# Mutating a minibinder against a peptidoglycan-recognition protein

The target was peptidoglycan-recognition protein 3-like isoform X1 from Macrosteles quadrilineatus.

Target sequence: MVIDLNRPFEILPLKLVPRAEWGAQAATSRERYKEYPIRWVVVRFTESEECFSKEECSKVLQRLQREQMEQGLTDIKHNFMVGGDWSVYEGRGWKYKAGDPLTPDVEGVCLDVGYIGPSPQIRQINYPSIEMKNAYHRILEFGVNHGLVDRNFNTDSEFSSDRIHAILDPYLVSDVLKGDD

Starting minibinder: MRPRSPEQIEIVLDLLDGLNEAGLVSPDDDEAFDAAFIIAGADDDESFRRAADRYRRRIEEARRQ

Predicted starting complex, target first:
Amino acid sequence: MVIDLNRPFEILPLKLVPRAEWGAQAATSRERYKEYPIRWVVVRFTESEECFSKEECSKVLQRLQREQMEQGLTDIKHNFMVGGDWSVYEGRGWKYKAGDPLTPDVEGVCLDVGYIGPSPQIRQINYPSIEMKNAYHRILEFGVNHGLVDRNFNTDSEFSSDRIHAILDPYLVSDVLKGDD
Amino acid sequence: MRPRSPEQIEIVLDLLDGLNEAGLVSPDDDEAFDAAFIIAGADDDESFRRAADRYRRRIEEARRQ
């Protein structure tokens, strides 16, 4: 994705629900990225219930964080989370490495974004919603605009890259424009 | 958009921490919107430096409130 300031899109700021606002507990330790831009972006589902308000999503995230830390992680595993309320929630943020042990080949070198909710079923076209995908795209735009994410980033979904990657890839399938032009 | 140097990346990260600590990155914050737009639009090191200085001053003002 390339931002063209001579033909401006509607460049929206990244509206972020900070850790304190959703009730995050402090990380037990944090490790910074060694270099920028980040070249890998992974998208995962939290495998939790869905949530549709800041209050609901905060409760889910507080529980997820507690459970993950009890299992040995130093913090909630994702850099950012996207709720069914369409908000972006601050996890480990832009500065600190993701803690997802399920991506050993890219551990510590990827940006990890978690959709809050159950794993999708392939035949459920409306999940994650267009609005959730838009929120994910805003995270990427913000990252690219600030030099934090490589504009030619690679992505690997926790699902098969042949099919799920294409479904979840923001640059191959964009429901924001609602066009197949 | 041109690549940011390692020094510029550190400036960006520090500004984001400052905005977050000052509460300026909450939803509907017009200052966060303006700041992101200005930084994204910086075409050279001078423009980037000016935008970063504007951000820094804004954070400092917010911390005094």

Every structure and binding effect here is a model's best guess, computed rather than measured.

## Around the turn between helices 1 and 2

In our computational screen, P27A was predicted to strengthen binding. Early in the binder's helix 2, Pro27 had rested against target Lys15, which alanine only grazed. The contacts don't explain the gain, though removing proline's ring may have let the backbone settle more comfortably. This design became the template.

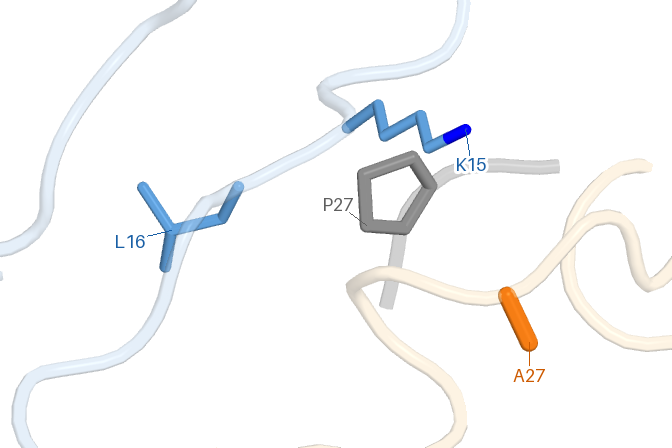
P27A near target Lys15 and Leu16, with the old side chain in gray, the new one in orange and target residues in blue. In every panel, a dashed line is a polar contact in that particular model; the discussion ignores those that don't recur across predictions.

The model said A22L weakened the interface. Neither alanine nor leucine made lasting contact with the target from this spot in helix 1, so the cause is unclear. The template kept Ala22.

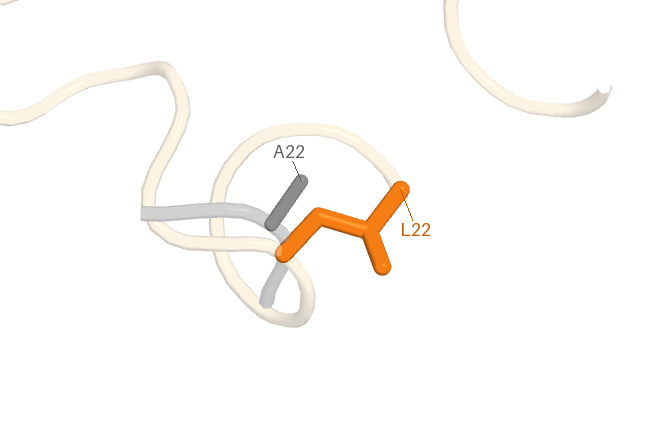
A22L, with no target residue close enough to draw.

Following L24P, the target was expected to be bound less well than by the template. Leu24, in the binder's connecting loop, had no stable target contact, yet with proline the model could not place the binder reliably. Proline restricts backbone angles and may have distorted the turn. Leucine stayed.

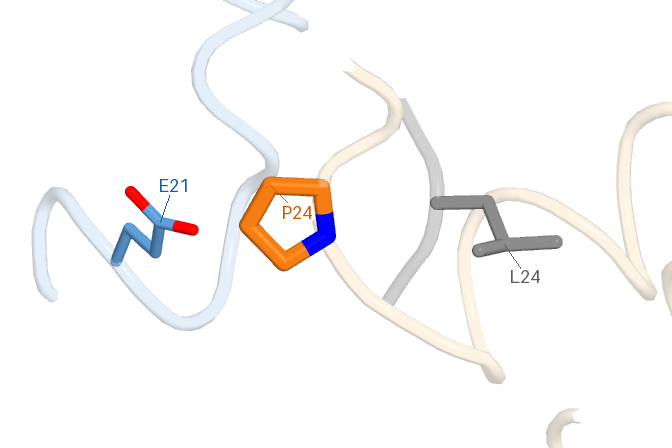
L24P laid onto the template's pose, near target Glu21.

S26Q is worth a look because it impaired predicted binding. Ser26, in the same loop, had hydrogen-bonded to target Glu21, while the glutamine design had no trustworthy pose. The longer side chain perhaps didn't fit where the small hydroxyl had, and it was dropped.

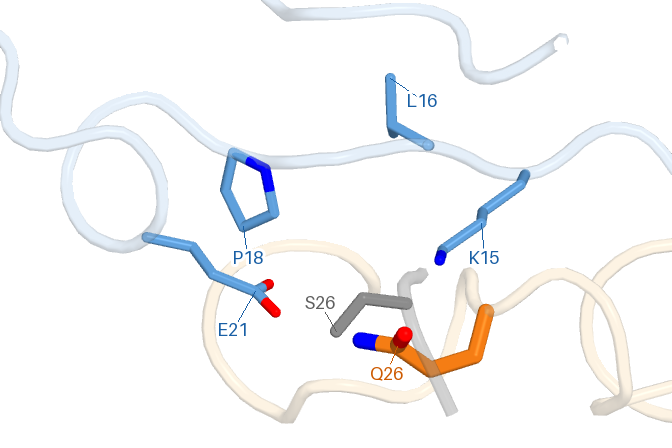
S26Q among target Lys15, Leu16, Pro18 and Glu21.

## Helix 1 at target Lys95

On this prediction, D17S would make binding weaker. Binder Asp17 had formed a salt bridge with target Lys95. Serine still hydrogen-bonded to the lysine, but a neutral hydroxyl was probably a poor substitute for an opposite charge. Asp17 remained.

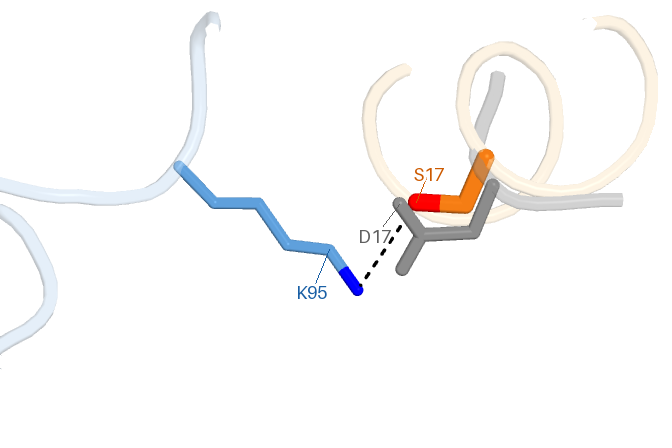
D17S beside target Lys95.

## The start of helix 2 and its loop

Our screen predicted that E31R would strengthen binding. The pose shifted, though neither glutamate nor arginine held a consistent contact with the target. Reversing a charge in this very acidic stretch of the binder may have eased repulsion within it, but the contacts offer no explanation. Arg31 joined Ala27 in the template.

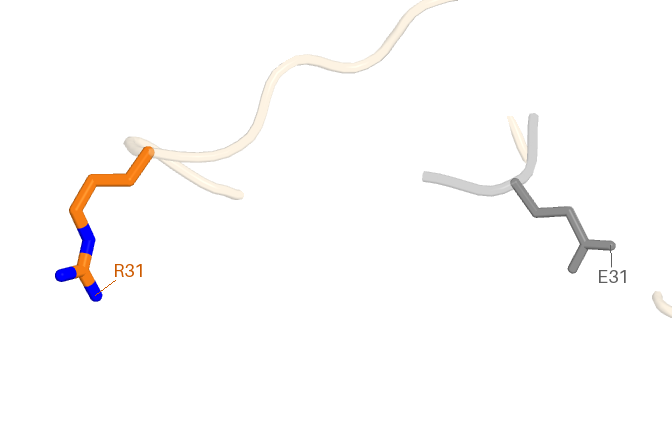
E31R with the old binder laid onto the new pose and no target residue near enough to show.

According to the model, D30M greatly strengthened the interface. Asp30 had made no lasting target contact, whereas methionine packed against target Leu14 and Phe142. Its flexible, nonpolar side chain likely suited this greasy patch, where a carboxylate would be costly to bury.

The pose shifted too. Binder Leu13, Asn20 and Phe33 picked up contacts with target Leu148, Pro18 and Phe142, respectively. Binder Val12 lost its packing on His146, Ala36 left Phe142, and Ser26 gave up its hydrogen bond to Glu21. Met30 was carried forward.

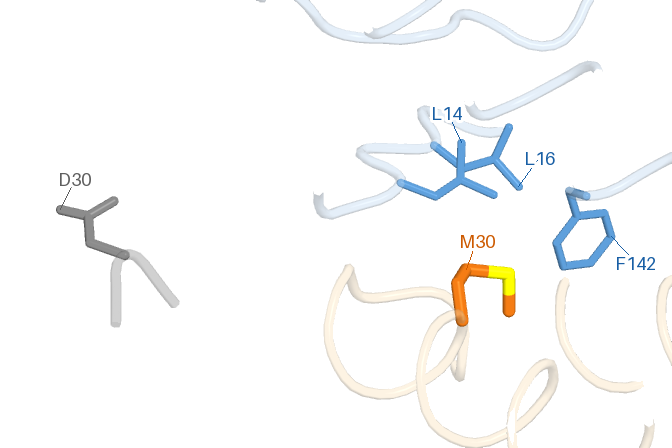
D30M by target Leu14, Leu16 and Phe142, with the old binder laid onto the new pose.

With L24P, now tried on the updated template, the target was predicted to be bound far less well. Proline touched target Glu21, where leucine had had no regular partner, but the binder shifted and its Val12 replaced Leu13 against target Leu148. Both attempts at this mutation suggest that the loop's shape mattered to how the helices sat. Leu24 stayed again.

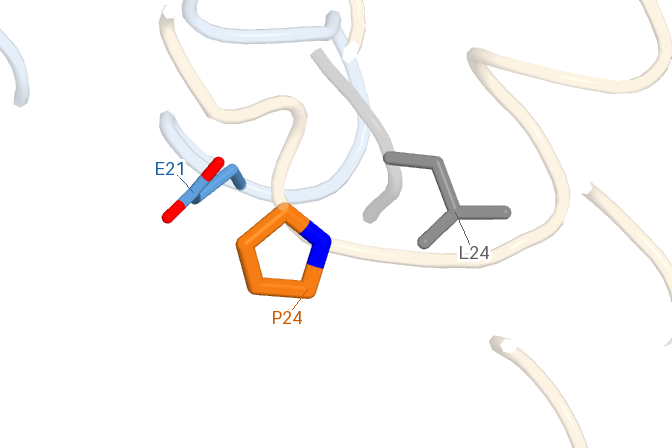
L24P near target Glu21, with the old binder laid onto the new pose.

A27E is worth a look because it left predicted binding about the same. In this template, Ala27 lay against target Pro13, while glutamate leaned on Lys15 instead. Binder Asp34 gained packing on target His146, and binder Asn20 lost its packing on Pro18. These trades may have cancelled out, and the template kept alanine.

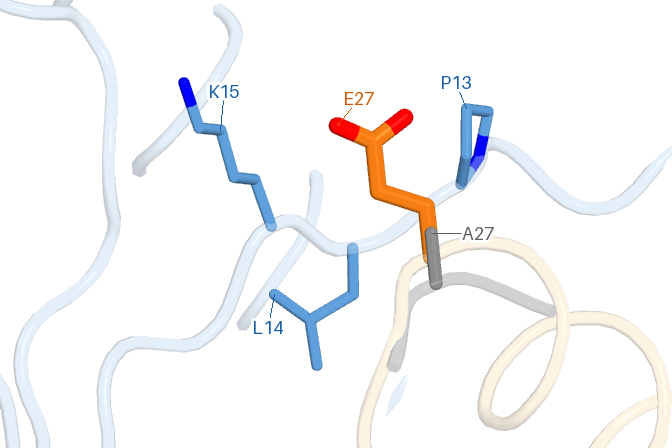
A27E alongside target Pro13, Leu14 and Lys15.

## The helix faces, from target Arg32 to His146

On this prediction, V12L would weaken binding. In helix 1, valine and leucine both just brushed target His146. With leucine, however, binder Leu13 lost target Leu148 and binder Phe37 lost His146. The extra bulk seems to have disturbed other packing without adding any of its own, so Val12 was retained.

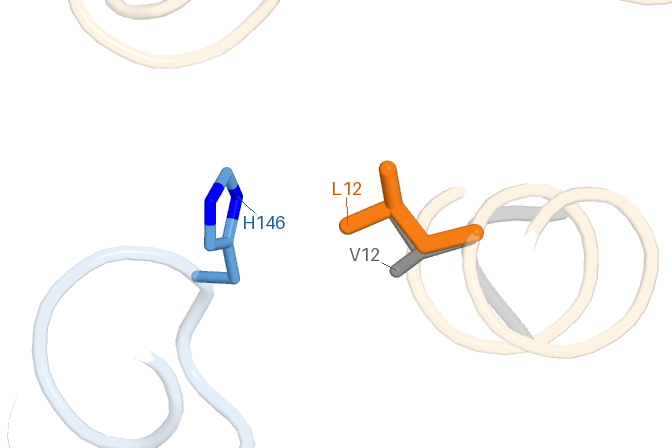
V12L next to target His146.

In the computational screen, E10L was predicted to weaken binding sharply. Glu10 in the binder's helix 1 had formed a salt bridge with target Arg32. Leucine packed on target Tyr36 instead, and the binder took up a different pose. The charge pair had probably helped fix its orientation, which a nonpolar contact could not do. The mutation was discarded.

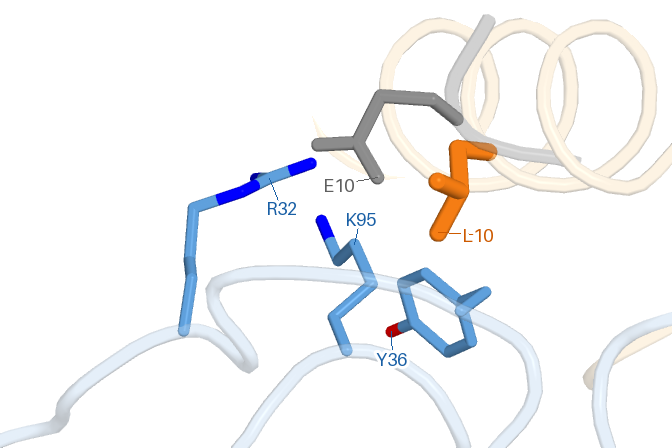
E10L near target Arg32, Tyr36 and Lys95, with the old binder laid onto the new pose.

The model said I38M weakened the interface. Both side chains packed against target Asn145 from helix 2, so the contacts don't account for the difference. The stiffer, branched isoleucine may simply have fitted better, and it stayed.

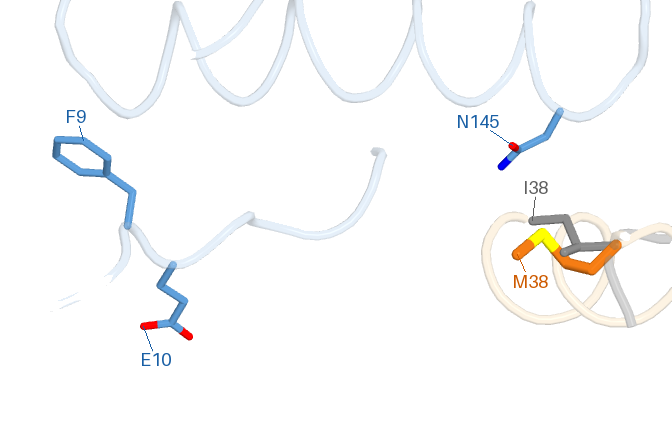
I38M near the target's Phe9, Glu10 and Asn145.

After L13R, the target was expected to be bound much less well than by the template. Leu13 of helix 1 had nestled among target Tyr36, Trp94, Lys95 and Leu148. With arginine, no dependable pose emerged. Pushing a long, positive side chain into a mostly nonpolar pocket beside a lysine was the likely problem. Leu13 was kept.

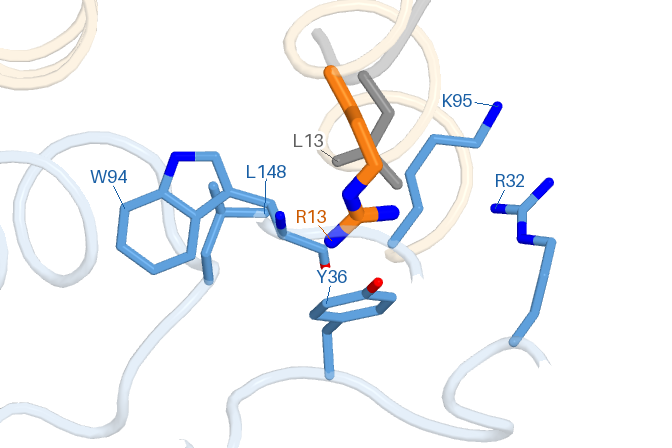
L13R laid onto the template's pose, among target Arg32, Tyr36, Trp94, Lys95 and Leu148.

## Aspartates facing target Lys95 and Arg138

D17R is worth a look because it severely impaired predicted binding. Where Asp17 had paired with target Lys95, arginine left the model unsure how the binder sat. Serine had only removed the negative charge, while arginine presumably turned attraction into repulsion. The template was unchanged.

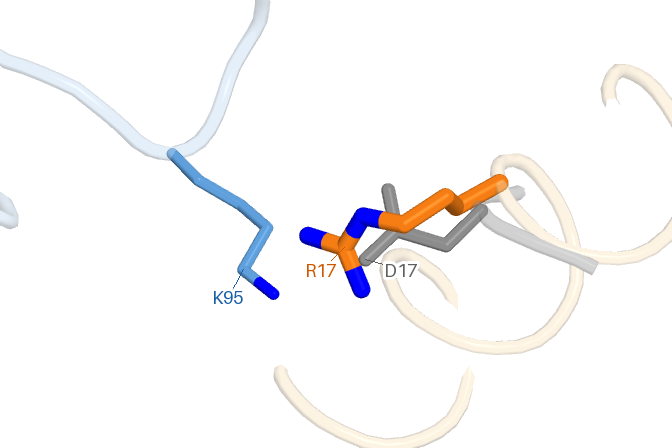
D17R laid onto the template's pose, beside target Lys95.

On this prediction, D34I would make binding far weaker. From helix 2, Asp34 had made a salt bridge with target Arg138, hydrogen-bonded to His146 and packed on Phe142. The isoleucine design could not be placed with confidence. Isoleucine can make neither polar interaction, which probably outweighed any affinity for the aromatic ring. Asp34 stayed.

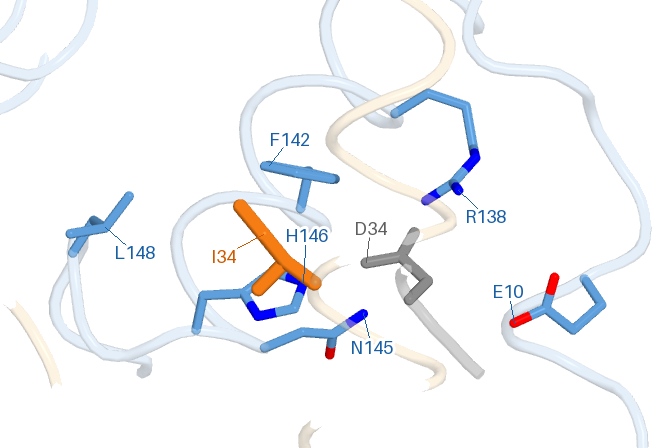
D34I laid onto the template's pose, near target Arg138, Phe142, Asn145 and His146.

Our screen predicted that D17E would weaken binding. Glutamate preserved the salt bridge with target Lys95, but the pose shifted and binder Asn20 lost its packing on target Pro18. Taken with the serine and arginine designs, this suggests the site needed both a negative charge and aspartate's shorter reach. The mutation was not adopted.

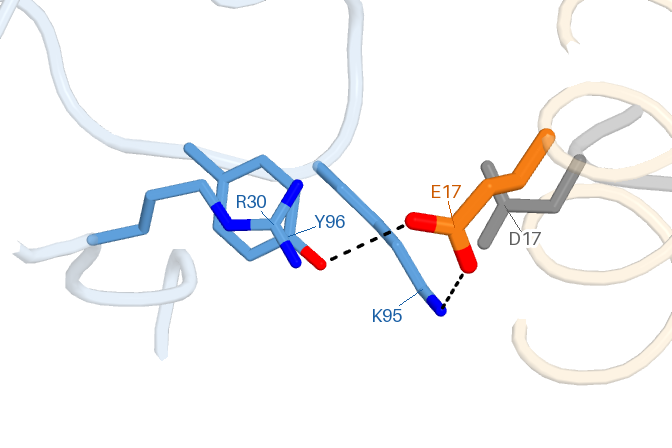
D17E near target Arg30, Lys95 and Tyr96.

## The whole interface

The best design was P27A/D30M/E31R. It had a confidently modelled interface and was predicted to bind far better than the starting minibinder, with D30M giving the largest step.

Final sequence: MRPRSPEQIEIVLDLLDGLNEAGLVSADDMRAFDAAFIIAGADDDESFRRAADRYRRRIEEARRQ

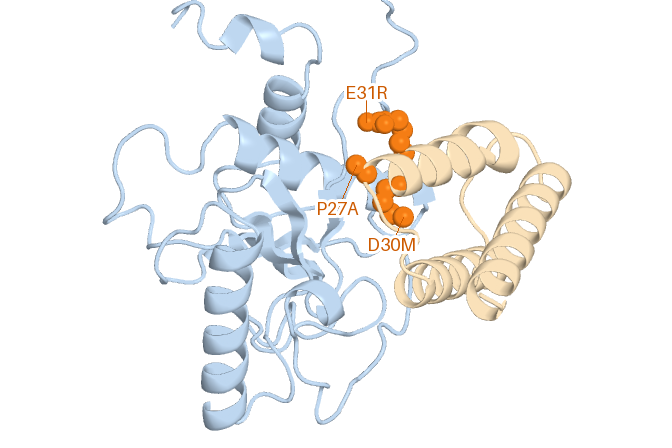
The final complex, with the target in pale blue, the binder in pale orange and the side chains that differ from the start as orange spheres.

The predictions favored nonpolar packing flanked by well-placed acids. On binder helix 1, that meant leucine at 13 for the pocket formed by target Tyr36, Trp94, Lys95 and Leu148. On helix 2, it meant methionine at 30 against target Leu14 and Phe142. Binder Ile9, Leu16, Phe33 and Phe37 added further packing, though they were never mutated.

The favored acids were binder Glu10 facing target Arg32, Asp17 facing Lys95, and Asp34 facing Arg138 and His146. Away from these anchors, alanine or glutamate served about equally at binder position 27, and arginine was preferred to glutamate at 31 despite having no lasting target contact.

The predictions argued most strongly against nonpolar replacements at binder positions 10 and 34, arginine at 13 or 17, and proline at 24. They also disfavored serine or glutamate at 17, leucine at 12 or 22, glutamine at 26 and methionine at 38. Against this target, even conservative swaps that kept their own contacts could lower predicted binding.